Researcher: The target is an N-acetyltransferase domain-containing protein from Peptoniphilus.

Target sequence: MRGFFIGYKDTKQKRKEKLMNIQNDGKQFYVGDASDPKAFLAYEYVDEHTVRAYHTVTKKEMQGQGMAWKLYAAFMDFVKKENLKVRPDCSYVKKKMEASEEDRPYLAE

Starting nanobody, numbered sequentially along the chain: QVQLQESGGGLVQAGGSLRLSCAASGNSISSRPMGWYRQAPGKEREFVAAIFRGGSAGYADSVKGRFTISRDNAKNTVYLQMNSLKPEDTAVYYCASLGGSYWGQGTQVTVSS

Predicted structure:
């Protein structure tokens, strides 16, 4: 499987990949159902070169698994591959980007 | 300025297939992230699929595995291949730029049981 799924090794990983698959539907990075995700990072294009990241939520059943960080990492990978800039309108994303020398150059002015 | 025109909608029986086209005129869409949205009667418009600048795609859960978004940069056109159609796929389908600056007028897809 290609695209936004993080591809992994053998069949024992398939169930974990399905549960841990971070997907991007054009408005959020998420796990679970797009209409009622278990965890998500919401974003939107403010122009063709800039996105705003404006909401990060992890439901209680997903807490303690580093899910917010995994969503952030997937989002930043997308930002870098798409050559975007980020307006971090969410405190979590802002804190993570400002603290990272690698990610800081992707902050929008 | 970009103008978007959808085509390929129509009436199809459940289990059937349709291919929607979104022809762009004015400026090129080859470097633009594009998407398909749909709106059923009495419902809010919902995301269906996106094709990003780098060529990767994203899909709503309800269509994943059945719909495929693609583009042909030479024809300045985005496509939505819709297979295994269900009555709940009945809607007006819109092509749009991500970021919302450009929207098509929509094409009706009706899936009968």
């Amino acid at each position: 499987m290609r695209g936004f799924f993080i591809g992994y090794k053998d069949t024992k990983q398939k169930r974990k990949e399905k549960l841990m698959n971070i997907q991007n539907d054009g408005k959020q990075f998420y796990v679970g159902d797009a209409s009622d995700p278990k965890a998500f990072l919401a974003y939107e294009y403010v122009d063709e070169h800039t996105v705003r990241a404006y909401h990060t939520v992890t439901k209680k059943e997903m807490q303690g698994q580093g899910m917010a960080w995994k969503l952030y990492a997937a989002f930043m990978d997308f930002v870098k591959k798409e050559n975007l800039k980020v307006r971090p309108d969410c405190s979590y994303v802002k804190k993570k980007m400002e603290a990272s020398e690698e990610d800081r150059p992707y902050l929008a002015e | 300025q970009v103008q978007l025109q959808e085509s390929g909608g129509g009436l199809v029986q459940a289990g059937g297939s349709l291919r929607l086209s979104c022809a762009a005129s004015g400026n090129s869409i080859s470097s633009r992230p594009m998407g398909w949205y749909r709106q059923a009667p009495g419902k809010e418009r919902e995301f269906v699929a996106a094709i990003f600048r780098g060529g990767s795609a994203g899909y709503a859960d309800s269509v994943k595995g059945r719909f495929t978004i693609s583009r042909d940069n030479a024809k300045n056109t985005v496509y939505l291949q819709m297979n295994s159609l269900k009555p709940e796929d009945t809607a007006v389908y819109y092509c749009a730029s991500l970021g919302g600056s450009y929207w098509g007028q929509g094409t009706q897809v009706t899936v009968s049981s």

Modeller: Every structure and binding effect discussed here is computed, not measured.

Researcher: What happens to binding in the nanobody's p.Ser56Asn/p.Gly99Asn variant?

Modeller: It is predicted to go down. Ser56 in CDR2 has no stable target contact, and Gly99 in CDR3 only grazes target Tyr45. With both asparagines, no reliable binding pose emerges, and neither mutation can be singled out. The starting design remains our template, the best so far.

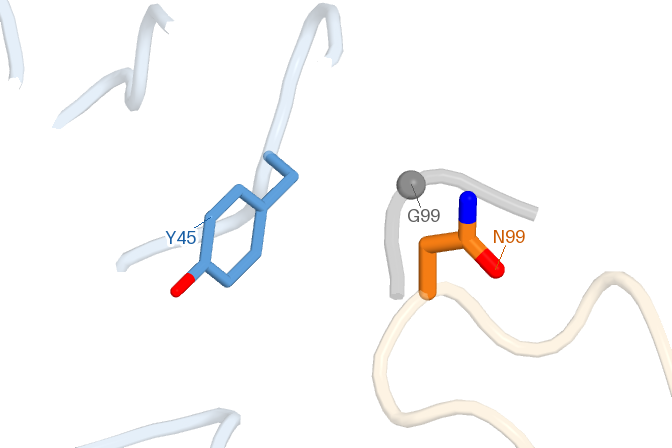
Close-up of p.Gly99Asn near target Tyr45, with the old side chain gray, the new one orange and target residues blue. Dashes in these pictures mark polar contacts in a single prediction; the text follows the consensus of the predictions, so the two can differ.

Researcher: How would you describe the impact of p.Ala57Ile/p.Gly58Thr in CDR2?

Modeller: Negligible, by prediction. Position 57 makes no lasting contact either way, while Thr58 hydrogen-bonds to the backbone of target Asn24, which glycine only brushed. The pose shifts, adding hydrogen bonds elsewhere but losing the packing of binder Phe47 on target Gly26 and binder Leu98 on target Tyr45. These changes may cancel, and the template stands.

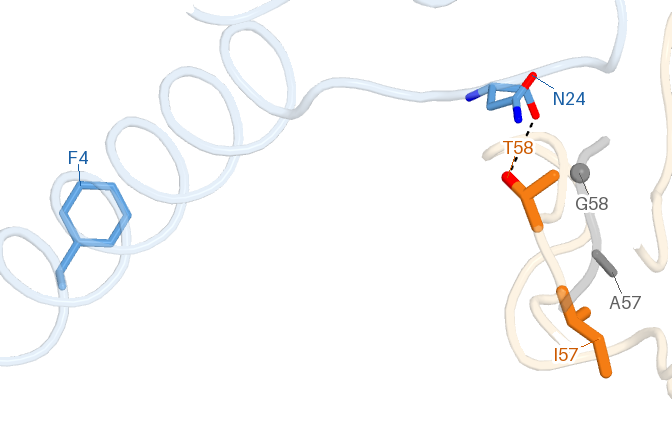
Close-up of p.Ala57Ile/p.Gly58Thr with target Phe4 and Asn24.

Researcher: Tell me if p.Gly54Asn/p.Leu98Pro compromises binding.

Modeller: Yes, predicted binding suffers. In the template, the backbone of CDR2's Gly54 hydrogen-bonds to target Glu82, and CDR3's Leu98 rests on target Tyr45. The variant has no dependable pose. Proline could distort CDR3, but the paired mutations leave the cause open.

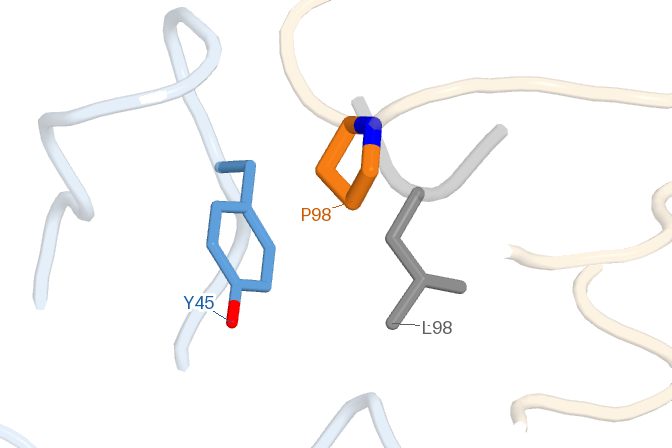
Close-up of p.Leu98Pro beside target Tyr45.

Researcher: Evaluate the effect of p.Leu98Tyr on affinity.

Modeller: Predicted affinity decreases. Leucine's contact with target Tyr45 gives way to an uncertain pose, so the contacts cannot say why the larger ring fares worse in this template.

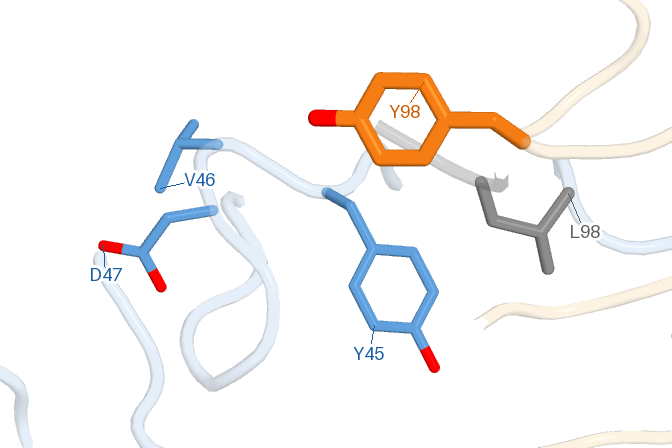
Close-up of p.Leu98Tyr with target Tyr45, Val46 and Asp47.

Researcher: Gain, loss or no change from p.Gly58Ser?

Modeller: No change is predicted. Like threonine, serine hydrogen-bonds to the backbone of target Asn24. Target Gly26 meanwhile exchanges its contact with binder Phe47 for one with Leu98. A small hydroxyl side chain seems to fit without adding much, and the template stays.

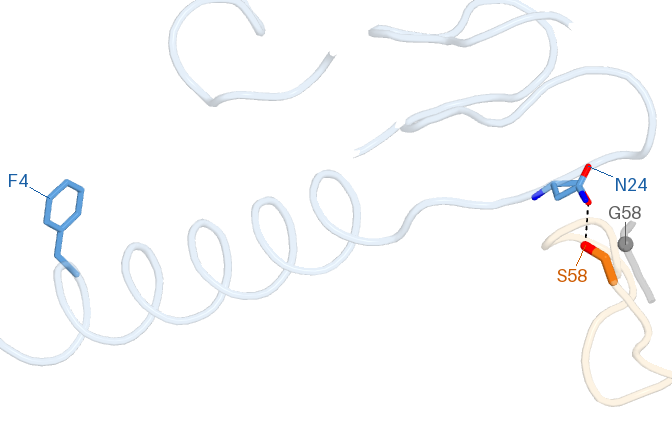
Close-up of p.Gly58Ser with target Phe4 and Asn24.

Researcher: How should p.Gly58Glu rank against the template?

Modeller: Below it in predicted binding, with no convincing pose. Glutamate is longer than serine or threonine and negatively charged, which may not suit the spot beside target Asn24.

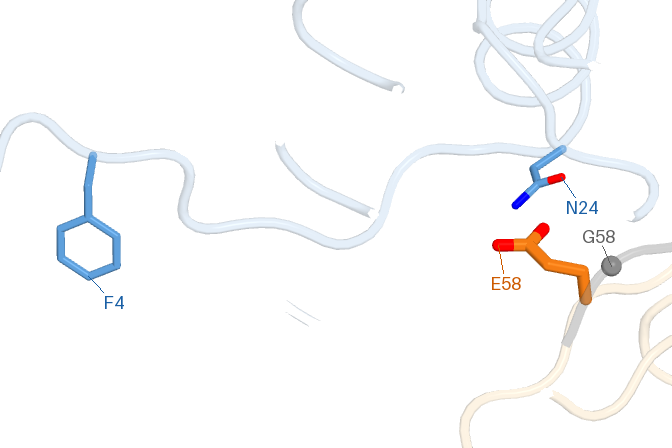
Close-up of p.Gly58Glu with target Phe4 and Asn24.

Researcher: What happens to binding with p.Phe52Ala?

Modeller: It likely goes down. This CDR2 ring lies against target Asn24, Gly26 and Phe78, bridging a loop and a helix. Alanine yields no reliable pose, presumably because a methyl group cannot fill that space.

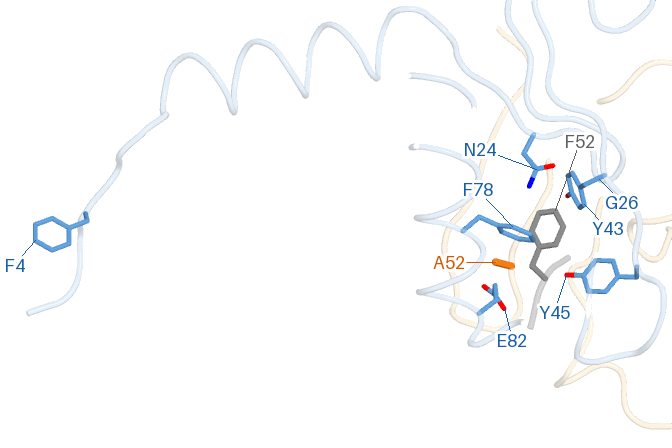
Close-up of p.Phe52Ala with target residues including Asn24, Gly26 and Phe78.

Researcher: How would you describe the impact of p.Gly99Val?

Modeller: Strongly positive, by prediction. Where glycine hardly reached target Tyr45, valine nestles against Tyr45, Asp47 and Glu48. The pose shifts: binder Asp61 gains a hydrogen bond to target Gln23, and Leu98 replaces Phe47 against target Gly26. A compact, branched side chain probably fills vacant space and may steady CDR3. This becomes the template.

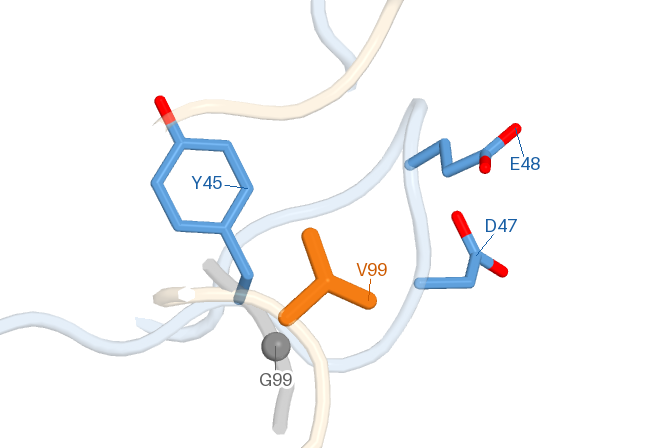
Close-up of p.Gly99Val with target Tyr45, Asp47 and Glu48.

Researcher: Tell me whether p.Leu98Arg compromises binding.

Modeller: Yes, severely, in the prediction. Leu98 now sits against target Gly26 and Tyr45, and arginine leaves no credible pose. A flexible, charged side chain may be a poor partner for those uncharged surfaces.

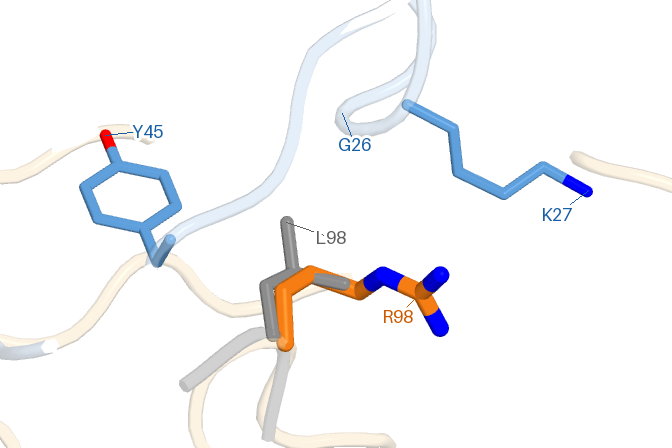
Close-up of p.Leu98Arg with target Gly26, Lys27 and Tyr45.

Researcher: Evaluate the effect of p.Val99Tyr on affinity.

Modeller: Predicted affinity falls sharply. Tyrosine still meets target Tyr45 and Asp47, but contacts Val46 instead of Glu48. Since it still packs, I infer that valine's compact shape matters more than added surface.

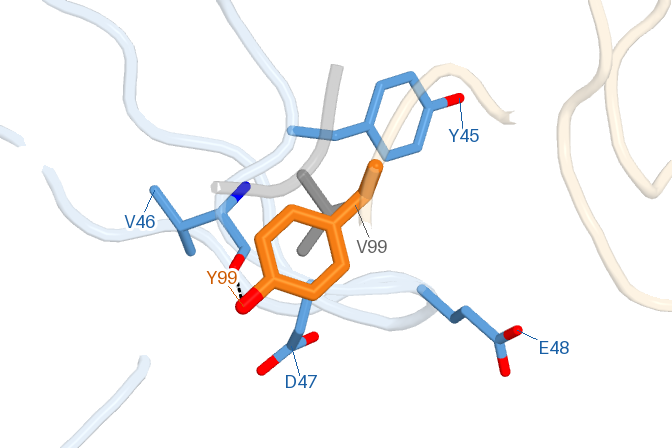
Close-up of p.Val99Tyr with target Tyr45, Val46, Asp47 and Glu48.

Researcher: Gain, loss or no change from p.Phe52Leu?

Modeller: A large predicted loss. Leucine gives up the ring's contacts with target Asn24, Gly26 and Phe78, and leans on Glu82 instead. The pose moves, breaking binder Arg53's backbone hydrogen bond to target Glu82, Lys64's bond to target Gln23 and Leu98's contact with target Gly26. Hydrophobicity alone seems insufficient here.

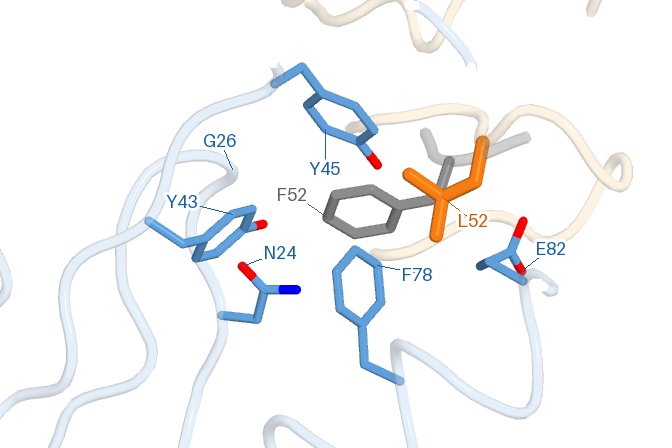
Close-up of p.Phe52Leu with target residues including Asn24, Gly26, Phe78 and Glu82.

Researcher: How should p.Arg53Lys rank against the template?

Modeller: About level in predicted binding. Arg53, in CDR2, hydrogen-bonds to target His49 and the backbone of Glu48, while its own backbone bonds to target Glu82. Lysine keeps only that last bond, but also packs against Glu82 and bonds to its backbone. Either long, positive side chain appears to suit this acidic patch. Arginine stays.

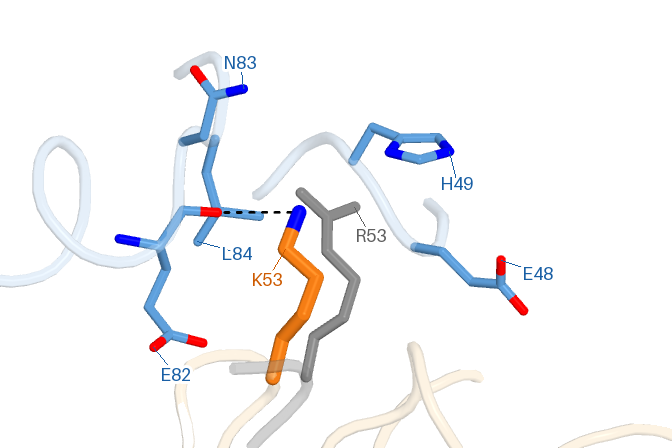
Close-up of p.Arg53Lys with target residues including Glu48, His49 and Glu82.

Researcher: What happens to binding with p.Arg53Tyr/p.Leu98Thr?

Modeller: It is predicted to drop steeply, and the pose becomes unreliable. The pair replaces both arginine's hydrogen-bonding tip near target Glu48 and His49 and leucine's nonpolar bulk against target Gly26 and Tyr45. Either could be responsible.

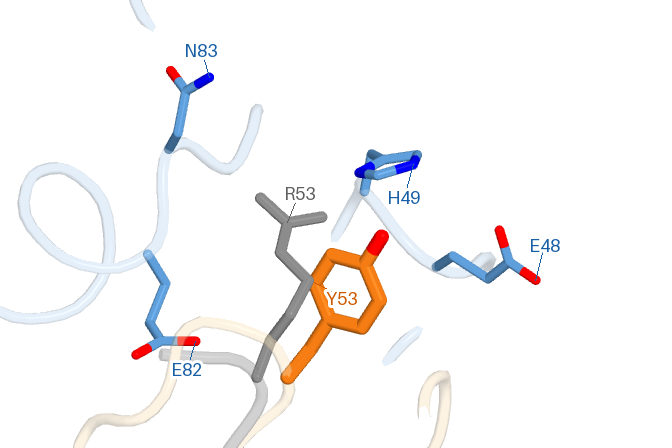
Close-up of p.Arg53Tyr with target Glu48, His49, Glu82 and Asn83.

Researcher: How would you describe the impact of p.Arg53Phe?

Modeller: Negative, most likely. The backbone bond to target Glu82 survives, but the bonds to target Glu48 and His49 go. Unlike lysine, phenylalanine offers no charge or side-chain hydrogen bond in return, which may explain the difference.

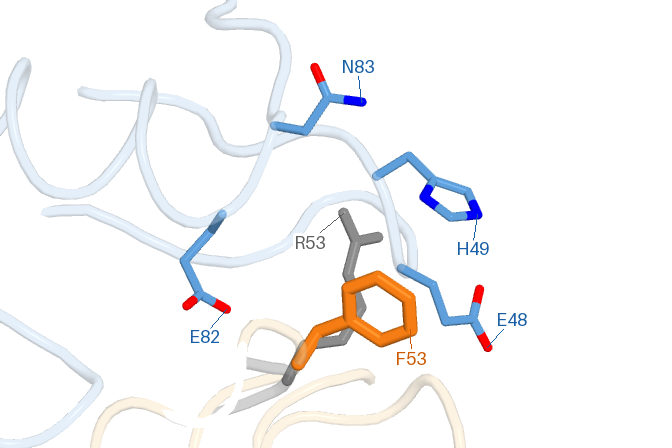
Close-up of p.Arg53Phe with target Glu48, His49, Glu82 and Asn83.

Researcher: Tell me if p.Leu98Tyr compromises binding on the current template.

Modeller: It doesn't; it greatly strengthens predicted binding. Tyrosine keeps leucine's contacts with target Gly26 and Tyr45, adds Lys27 and hydrogen-bonds to the backbone of Asp25, although binder Asp61 loses its bond to target Gln23. This same mutation fared worse beside Gly99, so Val99 may position the loop so that the ring fits. The template now carries Tyr98 and Val99.

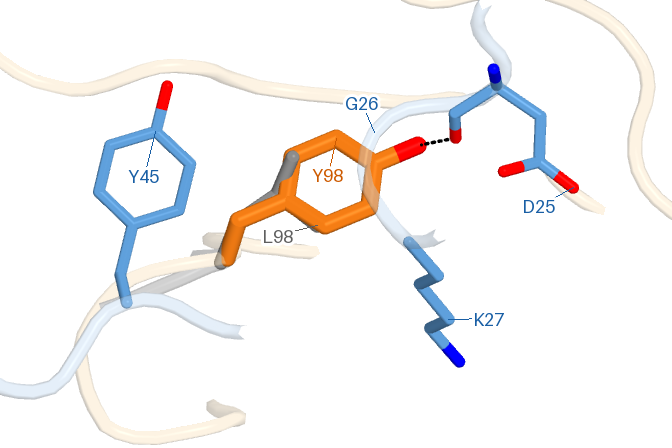
Close-up of p.Leu98Tyr with target Asp25, Gly26, Lys27 and Tyr45.

Researcher: Evaluate the effect of p.Pro33Val on affinity.

Modeller: Computed affinity decreases. Both residues pack against target Tyr45 from CDR1, but with valine, binder Arg32 stops packing on target Glu48 and Arg53 loses a hydrogen bond to the backbone of target Asn83. Proline's rigidity may help hold those arginines in place.

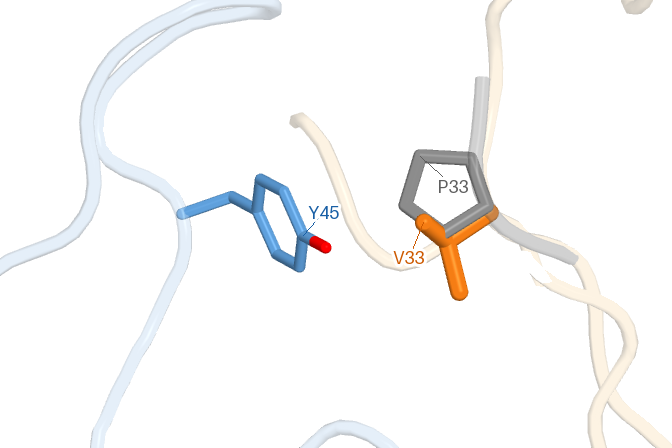
Close-up of p.Pro33Val beside target Tyr45.

Researcher: Gain, loss or no change from p.Phe52Leu/p.Tyr59Leu?

Modeller: A heavy predicted loss. Leu52 retains target Phe78 but loses Asn24 and Gly26, and binder Arg53's bond to the backbone of target Asn83 goes. Position 59, also in CDR2, only skims target Gln23 either way. The earlier round with Leu52 alone makes it the likelier cause.

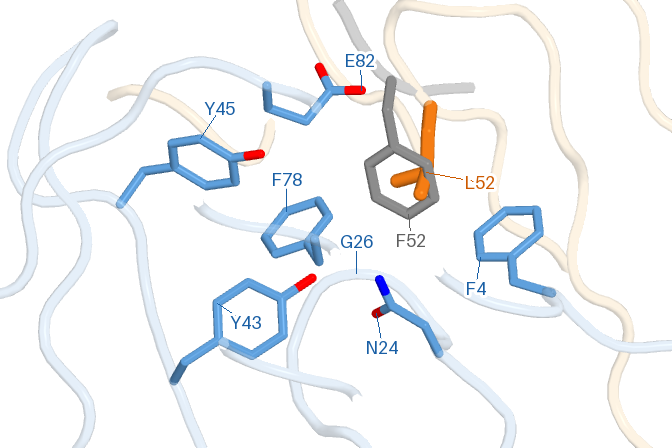
Close-up of p.Phe52Leu with target residues including Asn24, Gly26 and Phe78.

Researcher: How should p.Gly54Asp/p.Gly58Ser rank against the template?

Modeller: Above it in predicted binding. Asp54 keeps the backbone bond to target Glu82, packs against that residue and forms a salt bridge with target Lys81. Ser58 bonds to the backbone of target Asn24. Together these apparently outweigh the like charges of Asp54 and Glu82, and binder Arg32's lost packing on target Glu48. Ser58 alone was neutral on an earlier template, which points toward Asp54, but this round doesn't separate them. Both enter the template.

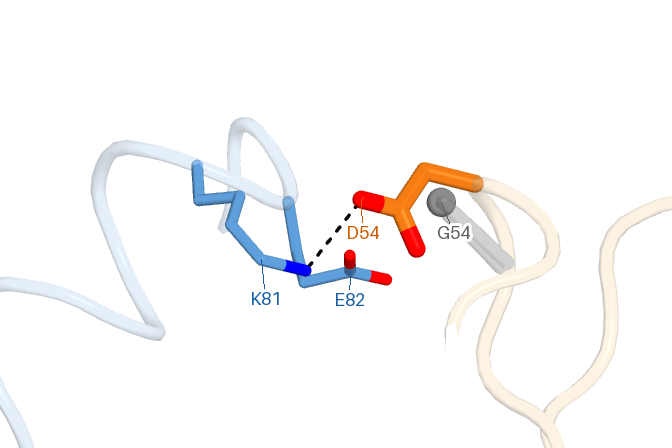
Close-up of p.Gly54Asp with target Lys81 and Glu82.

Researcher: What happens to binding with p.Tyr98Leu?

Modeller: It is predicted to fall a long way. Leucine still meets target Gly26 and Tyr45, but loses Lys27 and the bond to the Asp25 backbone. Binder Tyr37 picks up target Lys27, while Arg53 stops packing on target Glu82. With Val99 present, tyrosine's reach and hydroxyl seem hard to replace, so Tyr98 stays.

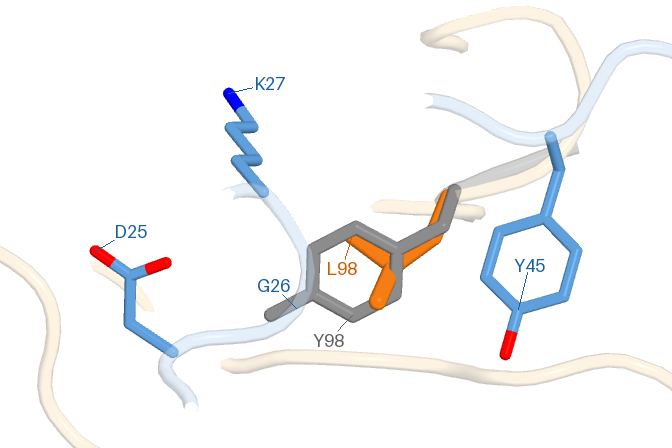
Close-up of p.Tyr98Leu with target Asp25, Gly26, Lys27 and Tyr45.

Researcher: Which design is best overall?

Modeller: The one carrying p.Gly54Asp/p.Gly58Ser/p.Leu98Tyr/p.Gly99Val. Its predicted binding is far better than the starting design's, and its interface is modelled with confidence.

Final sequence: QVQLQESGGGLVQAGGSLRLSCAASGNSISSRPMGWYRQAPGKEREFVAAIFRDGSASYADSVKGRFTISRDNAKNTVYLQMNSLKPEDTAVYYCASYVGSYWGQGTQVTVSS

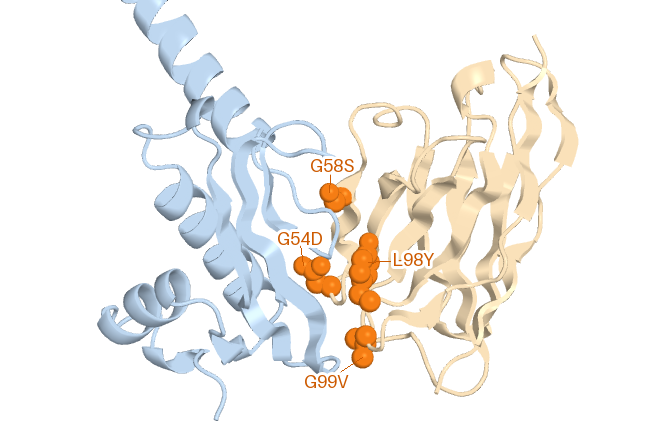
The final complex, with the target pale blue, the binder pale orange and side chains that differ from the start as orange spheres.

Researcher: What does this target want from a binder?

Modeller: The predictions favor close packing around target Tyr45 and the loop from Asn24 to Lys27. On the binder, that means aromatic Phe52, rigid Pro33, compact Val99 and, once valine is present, Tyr98 reaching the backbone of target Asp25. Framework Tyr37 and Phe47 also meet Asp25.

Around that core they favor complementary polar groups: binder Arg32 paired with target Glu48, arginine or lysine at 53 near target Glu48 and Glu82, and probably Asp54 facing target Lys81. Position 58 tolerates a small hydroxyl side chain beside target Asn24.

They disfavor alanine or leucine at binder position 52, valine at 33, phenylalanine at 53, glutamate at 58, arginine at 98 and tyrosine at 99. Positions 98 and 99 are best chosen together, since Tyr98 is predicted to help beside valine and hurt beside glycine.